# Fitting an antibody to a charged helical surface

How can a binder cover exposed hydrophobic side chains when acids and bases crowd around them? That is the problem at this helical site on a bacterial stress responsive protein. The binder is an antibody Fv, with heavy (HC) and light (LC) chains each numbered sequentially; residues without a chain label belong to the target. All structures and binding outcomes here are computational estimates, and none has been measured.

Target: MIRHVVFFKFKPESAADRTEVLDQLRALPDKINVIRSFEVGEDVLHSARSWDAVLIAAYDDLQALDIYTRHDDHVEVALKLREICDAVASVDFEY

Starting design: VH: QVQLLESGAVLARPGTSVKISCKASGFSITYEINHWVKQRPGQGLEWIGGNRVYFEETMYDPKFQGRVTITADTSTSTVFMELSSLRSEDTAVYYCARNEKWYIAYWGQGTLVTVSS VL: DIQMTQSPSSLSASVGDRVTITCKASQDIRKWVSWYQQKPEKAPKSLIYYASWRADGVPSRFSGSGSGTDYTLTISSLQPEDFATYYCLQNGYSPWTFGGGTKVEIK

Here is the predicted structure of the unmutated complex.
Amino acid sequence: MIRHVVFFKFKPESAADRTEVLDQLRALPDKINVIRSFEVGEDVLHSARSWDAVLIAAYDDLQALDIYTRHDDHVEVALKLREICDAVASVDFEY
Amino acid sequence: QVQLLESGAVLARPGTSVKISCKASGFSITYEINHWVKQRPGQGLEWIGGNRVYFEETMYDPKFQGRVTITADTSTSTVFMELSSLRSEDTAVYYCARNEKWYIAYWGQGTLVTVSS
Amino acid sequence: DIQMTQSPSSLSASVGDRVTITCKASQDIRKWVSWYQQKPEKAPKSLIYYASWRADGVPSRFSGSGSGTDYTLTISSLQPEDFATYYCLQNGYSPWTFGGGTKVEIK
């Protein structure tokens, strides 16, 4: 199986938009059937090394992750996230 | 630093074959589409095909099906295009290119193939 | 195959003009269109993807729009370095198909 972990750091000027975009991200499991698990969390510690939000998701294999990545509904949300974030980081690993 | 470096220009005779190499650096050729694009002198861009090595998928435009073969060697990070039964209209610049998720993001410098009798 | 009809095939414009180039797809391509700039004897350079998103490092005077079958590349204030040929590409369905190109000449 593949674990997909993505960290988000929002632009300060985009704070008003982040709730709506994160809710759109949370809606993807209803639209994309290759998603096995999908958690979206917002940071609560606010430390010097903290990021602002995380996606933790699972897929059966790299083919399922690819279907997710290229899915129209995911692309729409991913591009909105690109617009409101200063940085995005990810790790994809087998488990 | 993402780079695509193609092999040098080719002079070829009609009826022969040519194989162009494209060496990639700064990324893996395994997961994203490795594209090939043709451009005749003074003409537009024409998609030939592409391959996704990990998924064992190769796609060709029907206009090239049967004459073109796209392959890859992941151990050398090199993609190849072989074009057979060359004819004068195959005189063109051939670009290798790399997809980045949703579009063609990086291009090689192009390889001129000249077919003359 | 999806045909991409790009227009105009060429145009001449002055520095500072707003330039609009269109591509019409023979069927709905769901915003899967990208735009490329090519200068003489150079490889193409990516400008726009997914109809409206600028590739990294592309000046903000380049923008894209459209949905369904009708897509547009706009240069809001033409600069001397924008002399080039522009191509649309539909990349939603195999085989991927380029438009015929638009040559932009600066007066």

## What do HC R52K and LC K31E do?

The modelled interaction gets much weaker, and the starting design remains the current lead. HC R52 in CDR-H2 pairs with D66, and LC K31 in CDR-L1 with E76. Glutamate facing E76 could turn attraction into repulsion, but the variant has no reliable pose to confirm this.

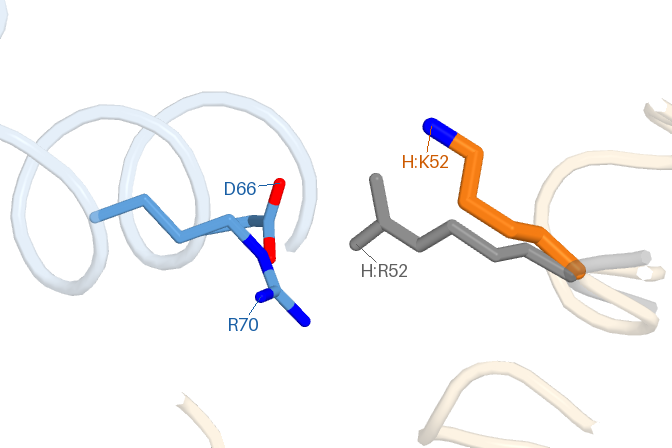
HC R52K overlaid on the earlier pose near D66 and R70, with the old side chain gray, the new orange and target residues blue. Here and below, any dashes link polar atoms that lie close in one sampled model; only those that persist from model to model count as bonds in the text.

## How do LC S52R and W53Y fare?

They strengthen the modelled interaction and become the current lead. In CDR-L2, arginine reaches E83 for a salt bridge where serine has no steady contact, while tyrosine keeps tryptophan's packing on L79 and E83. The new bridge plausibly outweighs hydrogen bonds lost to T69 and R82.

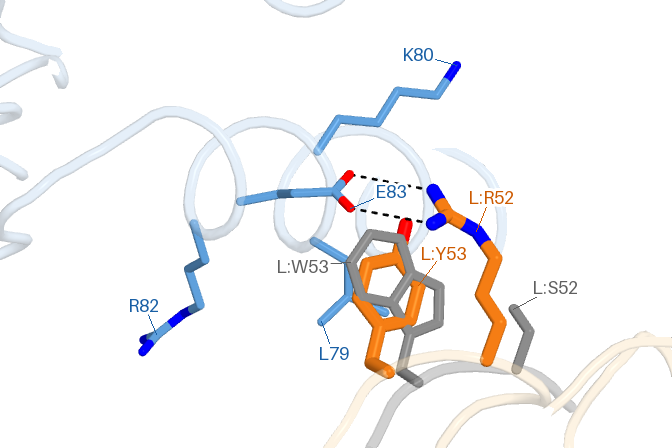
LC S52R and W53Y with L79, K80, R82 and E83.

## What about HC K101D with LC R52Y?

The modelled interaction holds about level, so neither swap stays. In CDR-H3, aspartate replaces a like-charge encounter with R82 by a salt bridge and adds a backbone hydrogen bond to R70. LC Y52, however, gives up the E83 bridge. Gain and loss may cancel.

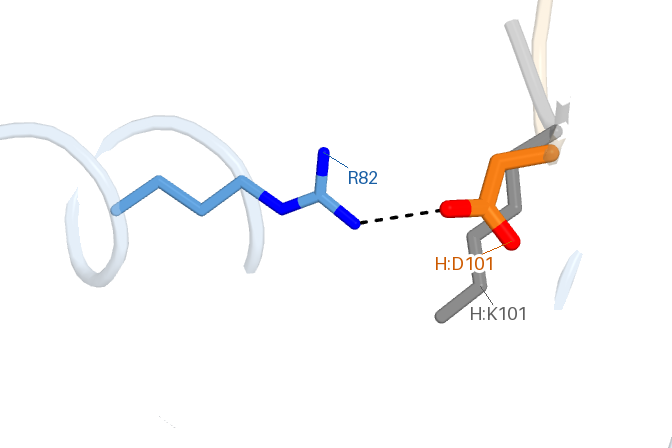
HC K101D with R82.

## What follows from LC R30N and K31R?

A much weaker modelled interaction rules the pair out. In CDR-L1, neutral asparagine reduces the D72 salt bridge to a hydrogen bond, while arginine keeps the E76 bridge. LC W32 also loses its bond to D72, and LC Y50 its packing on E76. Loosening this acidic patch seems to outweigh gains at T69 and R82.

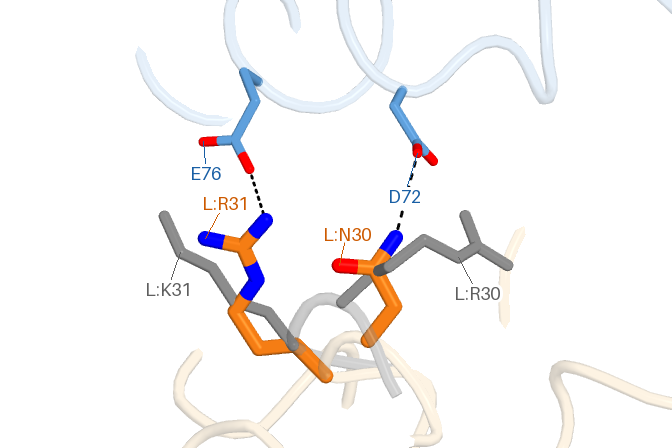
LC R30N and K31R with D72 and E76.

## Where do HC Y31M and LC W32Y lead?

The modelled interaction weakens sharply, and both are dropped. In the current lead, HC Y31 in CDR-H1 rests on L62, while LC W32 in CDR-L1 covers V75 and hydrogen-bonds to D72. The replacements may fit less snugly, but no dependable pose emerges to show it.

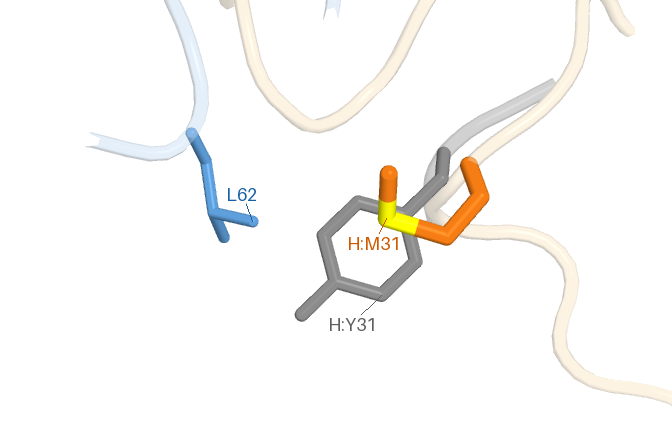
HC Y31M overlaid on the earlier pose beside L62.

## What happens with HC E32I and Y54R?

This trial greatly weakens the modelled interaction, leaving the current lead in place. HC E32 in CDR-H1 has no steady contact by now, whereas HC Y54 in CDR-H2 packs on L62. Charged arginine may suit that leucine poorly, though the pose is too uncertain to assign blame.

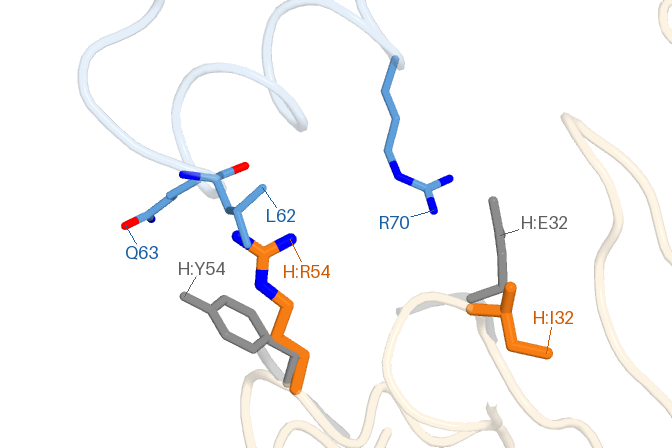
HC E32I and Y54R overlaid on the earlier pose near L62, Q63 and R70.

## How do LC Y49F and W96Y compare?

The modelled interaction gets stronger, making this the current lead. Without its hydroxyl, framework residue LC 49 packs on R82 as well as L79. LC D56 bridges to R82, and backbone hydrogen bonds return between LC R54 and R82 and between HC W102 and T69. Position 96 in CDR-L3 has no steady contact either way, so phenylalanine is the likelier cause, though it is not tested alone.

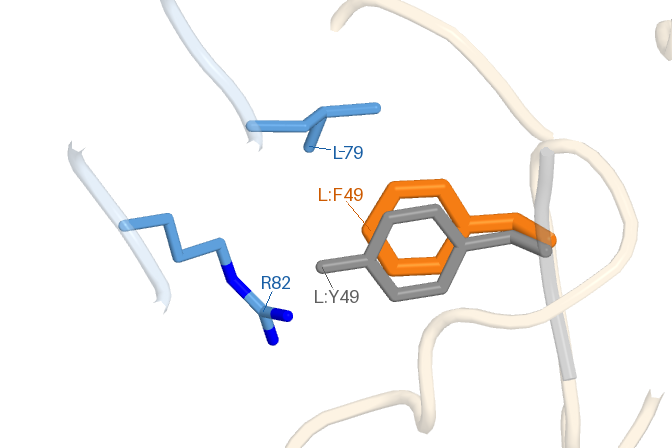
LC Y49F with L79 and R82.

## What comes of HC I33R and E100D?

Little changes in the modelled interaction, and the pair is set aside. In CDR-H1, arginine replaces a noncontacting isoleucine but only approaches the like-charged R70. Neither acid at HC 100 in CDR-H3 touches the target steadily.

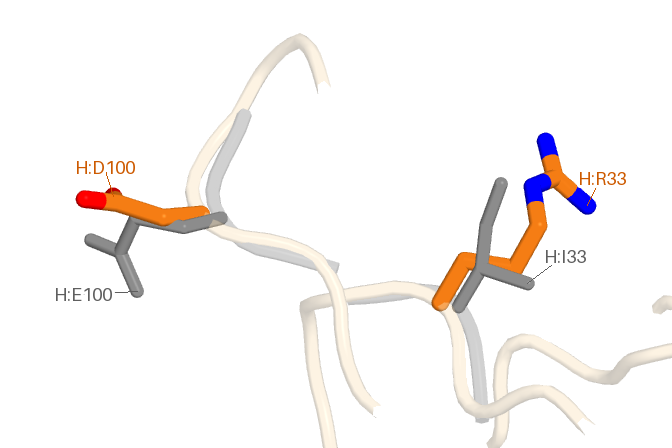
HC I33R and E100D, with no target residue close enough to draw.

## And LC F49T with R52M?

The modelled interaction is far weaker, so the current lead stands. Small threonine loses the ring's packing on L79 and R82, and uncharged methionine loses the E83 bridge. LC R54 and D56 also release R82, suggesting that this whole edge loosens.

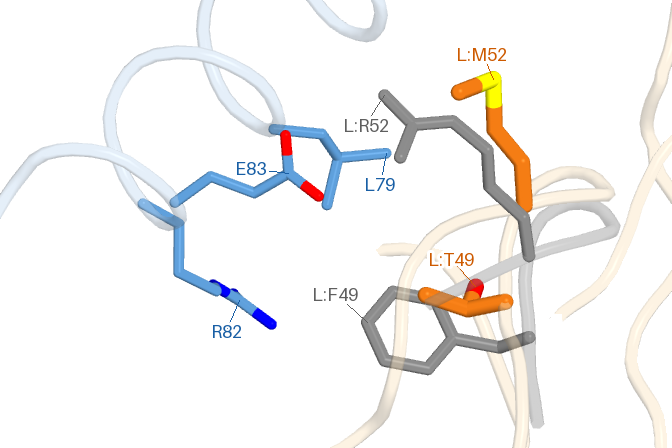
LC F49T and R52M with L79, R82 and E83.

## What do LC R52S and Y53W change?

Restoring these starting residues weakens the modelled interaction, and they are not kept. Either ring packs on L79 and E83, but serine makes no bridge to E83. That points to the arginine's charge, although the ring changes too.

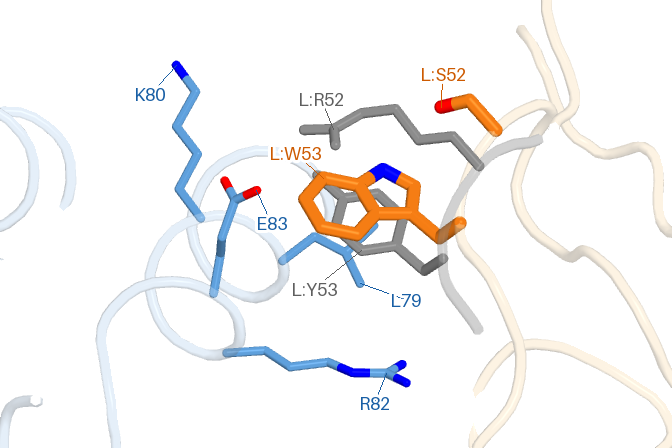
LC R52S and Y53W with L79, K80, R82 and E83.

## How does HC Y31W fare with LC Y50A?

The modelled interaction falls off steeply, and both are discarded. The larger HC W31 reaches D66 as well as L62. In CDR-L2, though, LC Y50 covers V75, E76 and L79 and hydrogen-bonds to E76, whereas alanine only grazes L79. The bridge from LC K31 to E76 also goes, so the missing ring probably dominates.

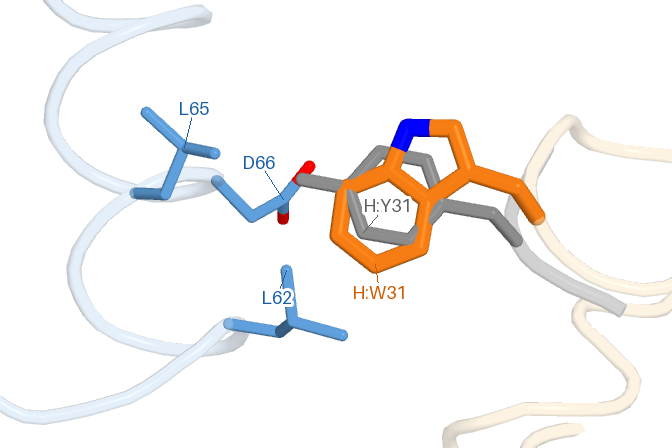
HC Y31W with L62, L65 and D66.

## What about HC W102G and LC Y50F?

They leave the modelled interaction much weaker and go no further. HC W102 in CDR-H3 lies across V75, A78 and L79 and hydrogen-bonds to the T69 backbone. Glycine removes that side chain, while phenylalanine lacks the hydroxyl that LC Y50 offers E76. With no trustworthy pose, either loss could contribute.

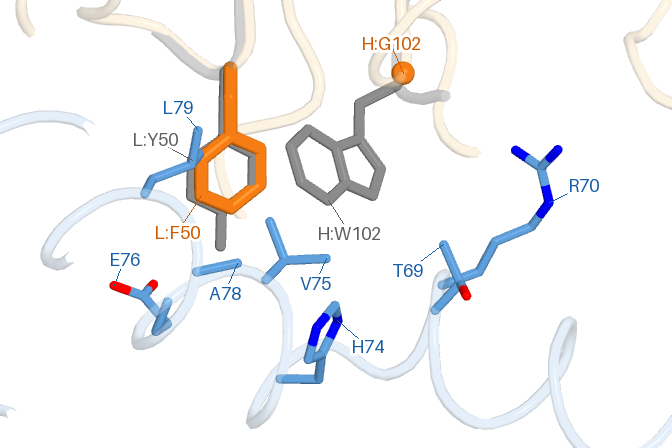
HC W102G and LC Y50F overlaid on the earlier pose near T69, V75, E76, A78 and L79.

## What happens with HC I33R and R52Q?

A stronger modelled interaction makes this the current lead. HC R52 bridges to D66 while lying near R70; glutamine withdraws, and HC R33 takes over both relationships. Since HC R33 makes no bridge in the earlier trial that retains HC R52, the arginines seem to compete. The contacts alone do not explain why position 33 serves better.

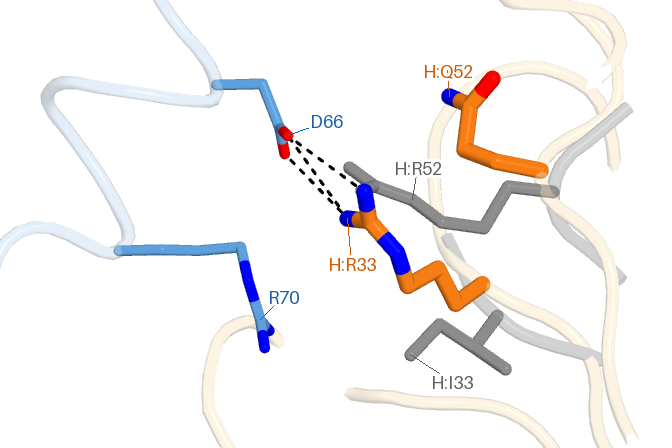
HC I33R and R52Q with D66 and R70.

## What follows from HC Q52R and LC R54L?

The modelled interaction gets weaker, so neither is carried forward. HC R52 reclaims D66, near R70, and HC R33 loses its bridge, again suggesting competition. In CDR-L2, leucine makes a backbone hydrogen bond to R82, which LC R54 only brushes, but this apparently does not compensate.

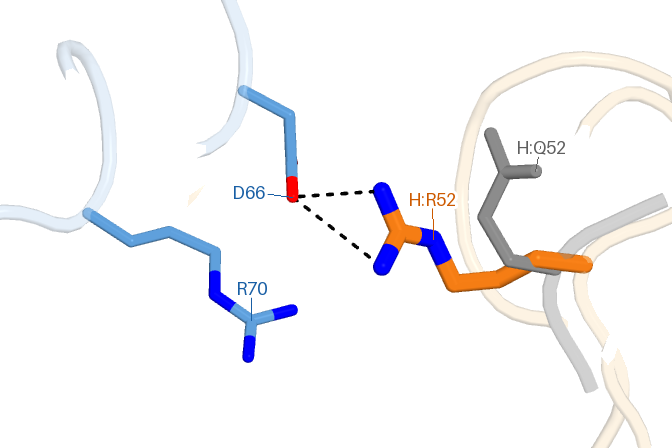
HC Q52R with D66 and R70.

## How do HC E100D and LC V33L compare?

The modelled interaction is essentially unchanged, as is the current lead. These conservative swaps in CDR-H3 and CDR-L1 have no steady target contact before or after, which probably explains their neutrality.

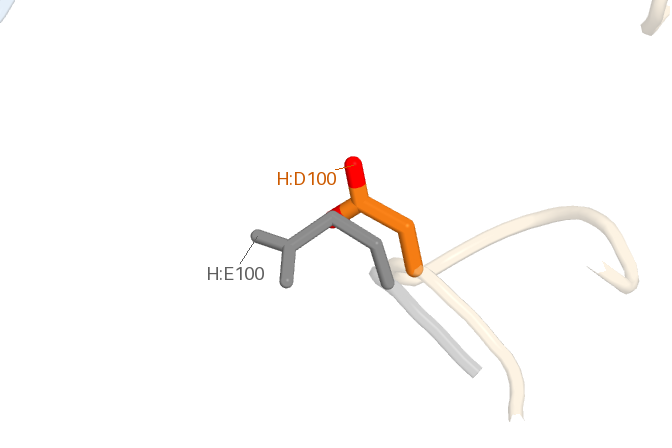
HC E100D, with no target residue close enough to draw.

## Where do HC F55I and LC Y50T lead?

The modelled interaction weakens greatly, and the pair is dropped. In CDR-H2, HC F55 spans L62, Q63 and D66, but isoleucine reaches only Q63. LC T50 keeps only L79, and LC K31 again loses E76. A new hydrogen bond from HC Q52 to D66 seems a poor return for the lost aromatic surface.

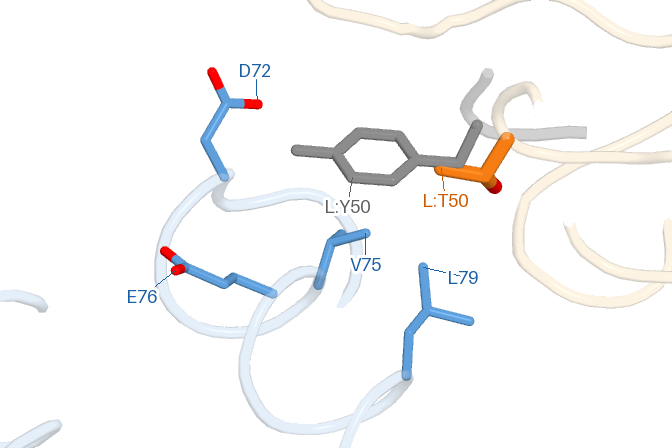
LC Y50T with D72, V75, E76 and L79.

## What do LC F49Y and Y53W do?

They make the modelled interaction far weaker and are not kept. LC Y49 still touches L79 but trades packing on R82 for a hydrogen bond, while LC W53 keeps the contacts with L79 and E83. Such modest differences do not fully explain so large a drop.

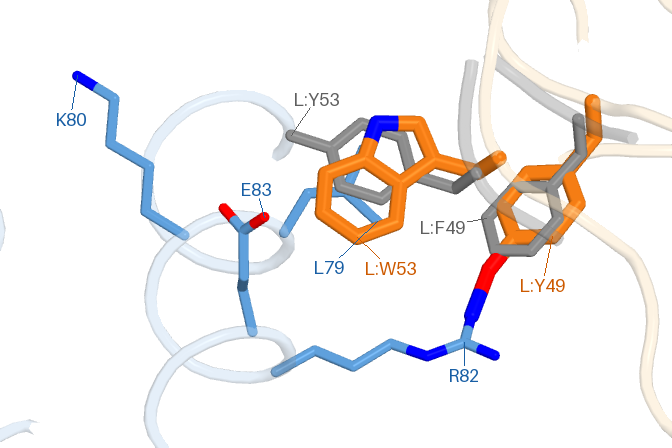
LC F49Y and Y53W with L79, K80, R82 and E83.

## And HC Y54Q with LC F49Y?

The result is a much weaker modelled interaction, and the current lead holds. Glutamine still touches L62, though without a ring. LC Y49 hydrogen-bonds to R82 but loses its packing there and on L79. Both trials restoring this tyrosine suggest that packing matters more here, though neither isolates it.

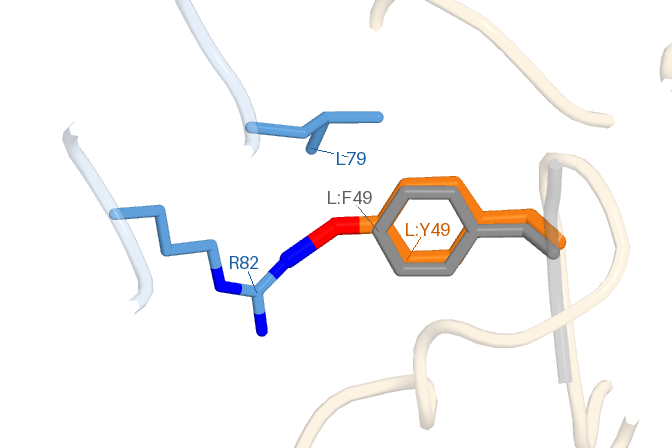
LC F49Y with L79 and R82.

## What does this target want from a binder?

The best design carries HC I33R and R52Q with LC Y49F, S52R, W53Y and W96Y. Its modelled interaction is far stronger than the starting design's, and its interface is confidently predicted.

Final design: VH: QVQLLESGAVLARPGTSVKISCKASGFSITYERNHWVKQRPGQGLEWIGGNQVYFEETMYDPKFQGRVTITADTSTSTVFMELSSLRSEDTAVYYCARNEKWYIAYWGQGTLVTVSS VL: DIQMTQSPSSLSASVGDRVTITCKASQDIRKWVSWYQQKPEKAPKSLIFYARYRADGVPSRFSGSGSGTDYTLTISSLQPEDFATYYCLQNGYSPYTFGGGTKVEIK

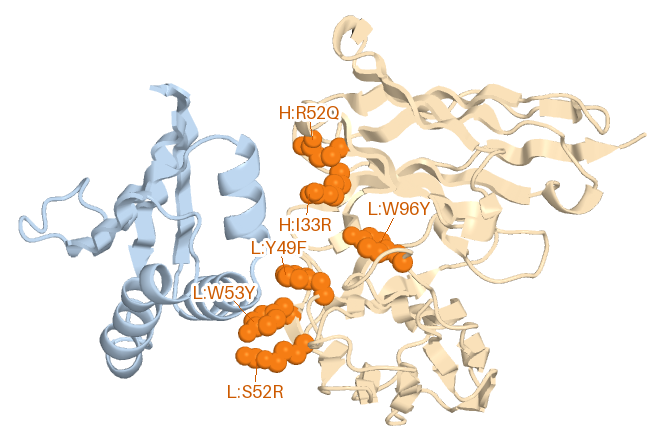
The final complex, with the target pale blue, the binder pale orange and changed side chains as orange spheres.

The predictions favor aromatic cover for the hydrophobic patches: HC Y31, Y54 and F55 around L62, and HC W102 with LC W32, F49, Y50 and Y53 across V75, A78 and L79. LC 50 appears to need a ring, with its hydroxyl serving E76, while LC 49 does best as phenylalanine against R82.

Around these rings, they favor complementary charges: HC R33 for D66, LC R30 for D72, LC K31 for E76, LC R52 for E83 and LC D56 for R82. Because the swaps come in pairs, each individual preference is an inference. The predictions argue against replacing interface rings with small or nonaromatic side chains, removing the positive charges facing the target's acids, and keeping an arginine at HC 52 to compete with HC R33.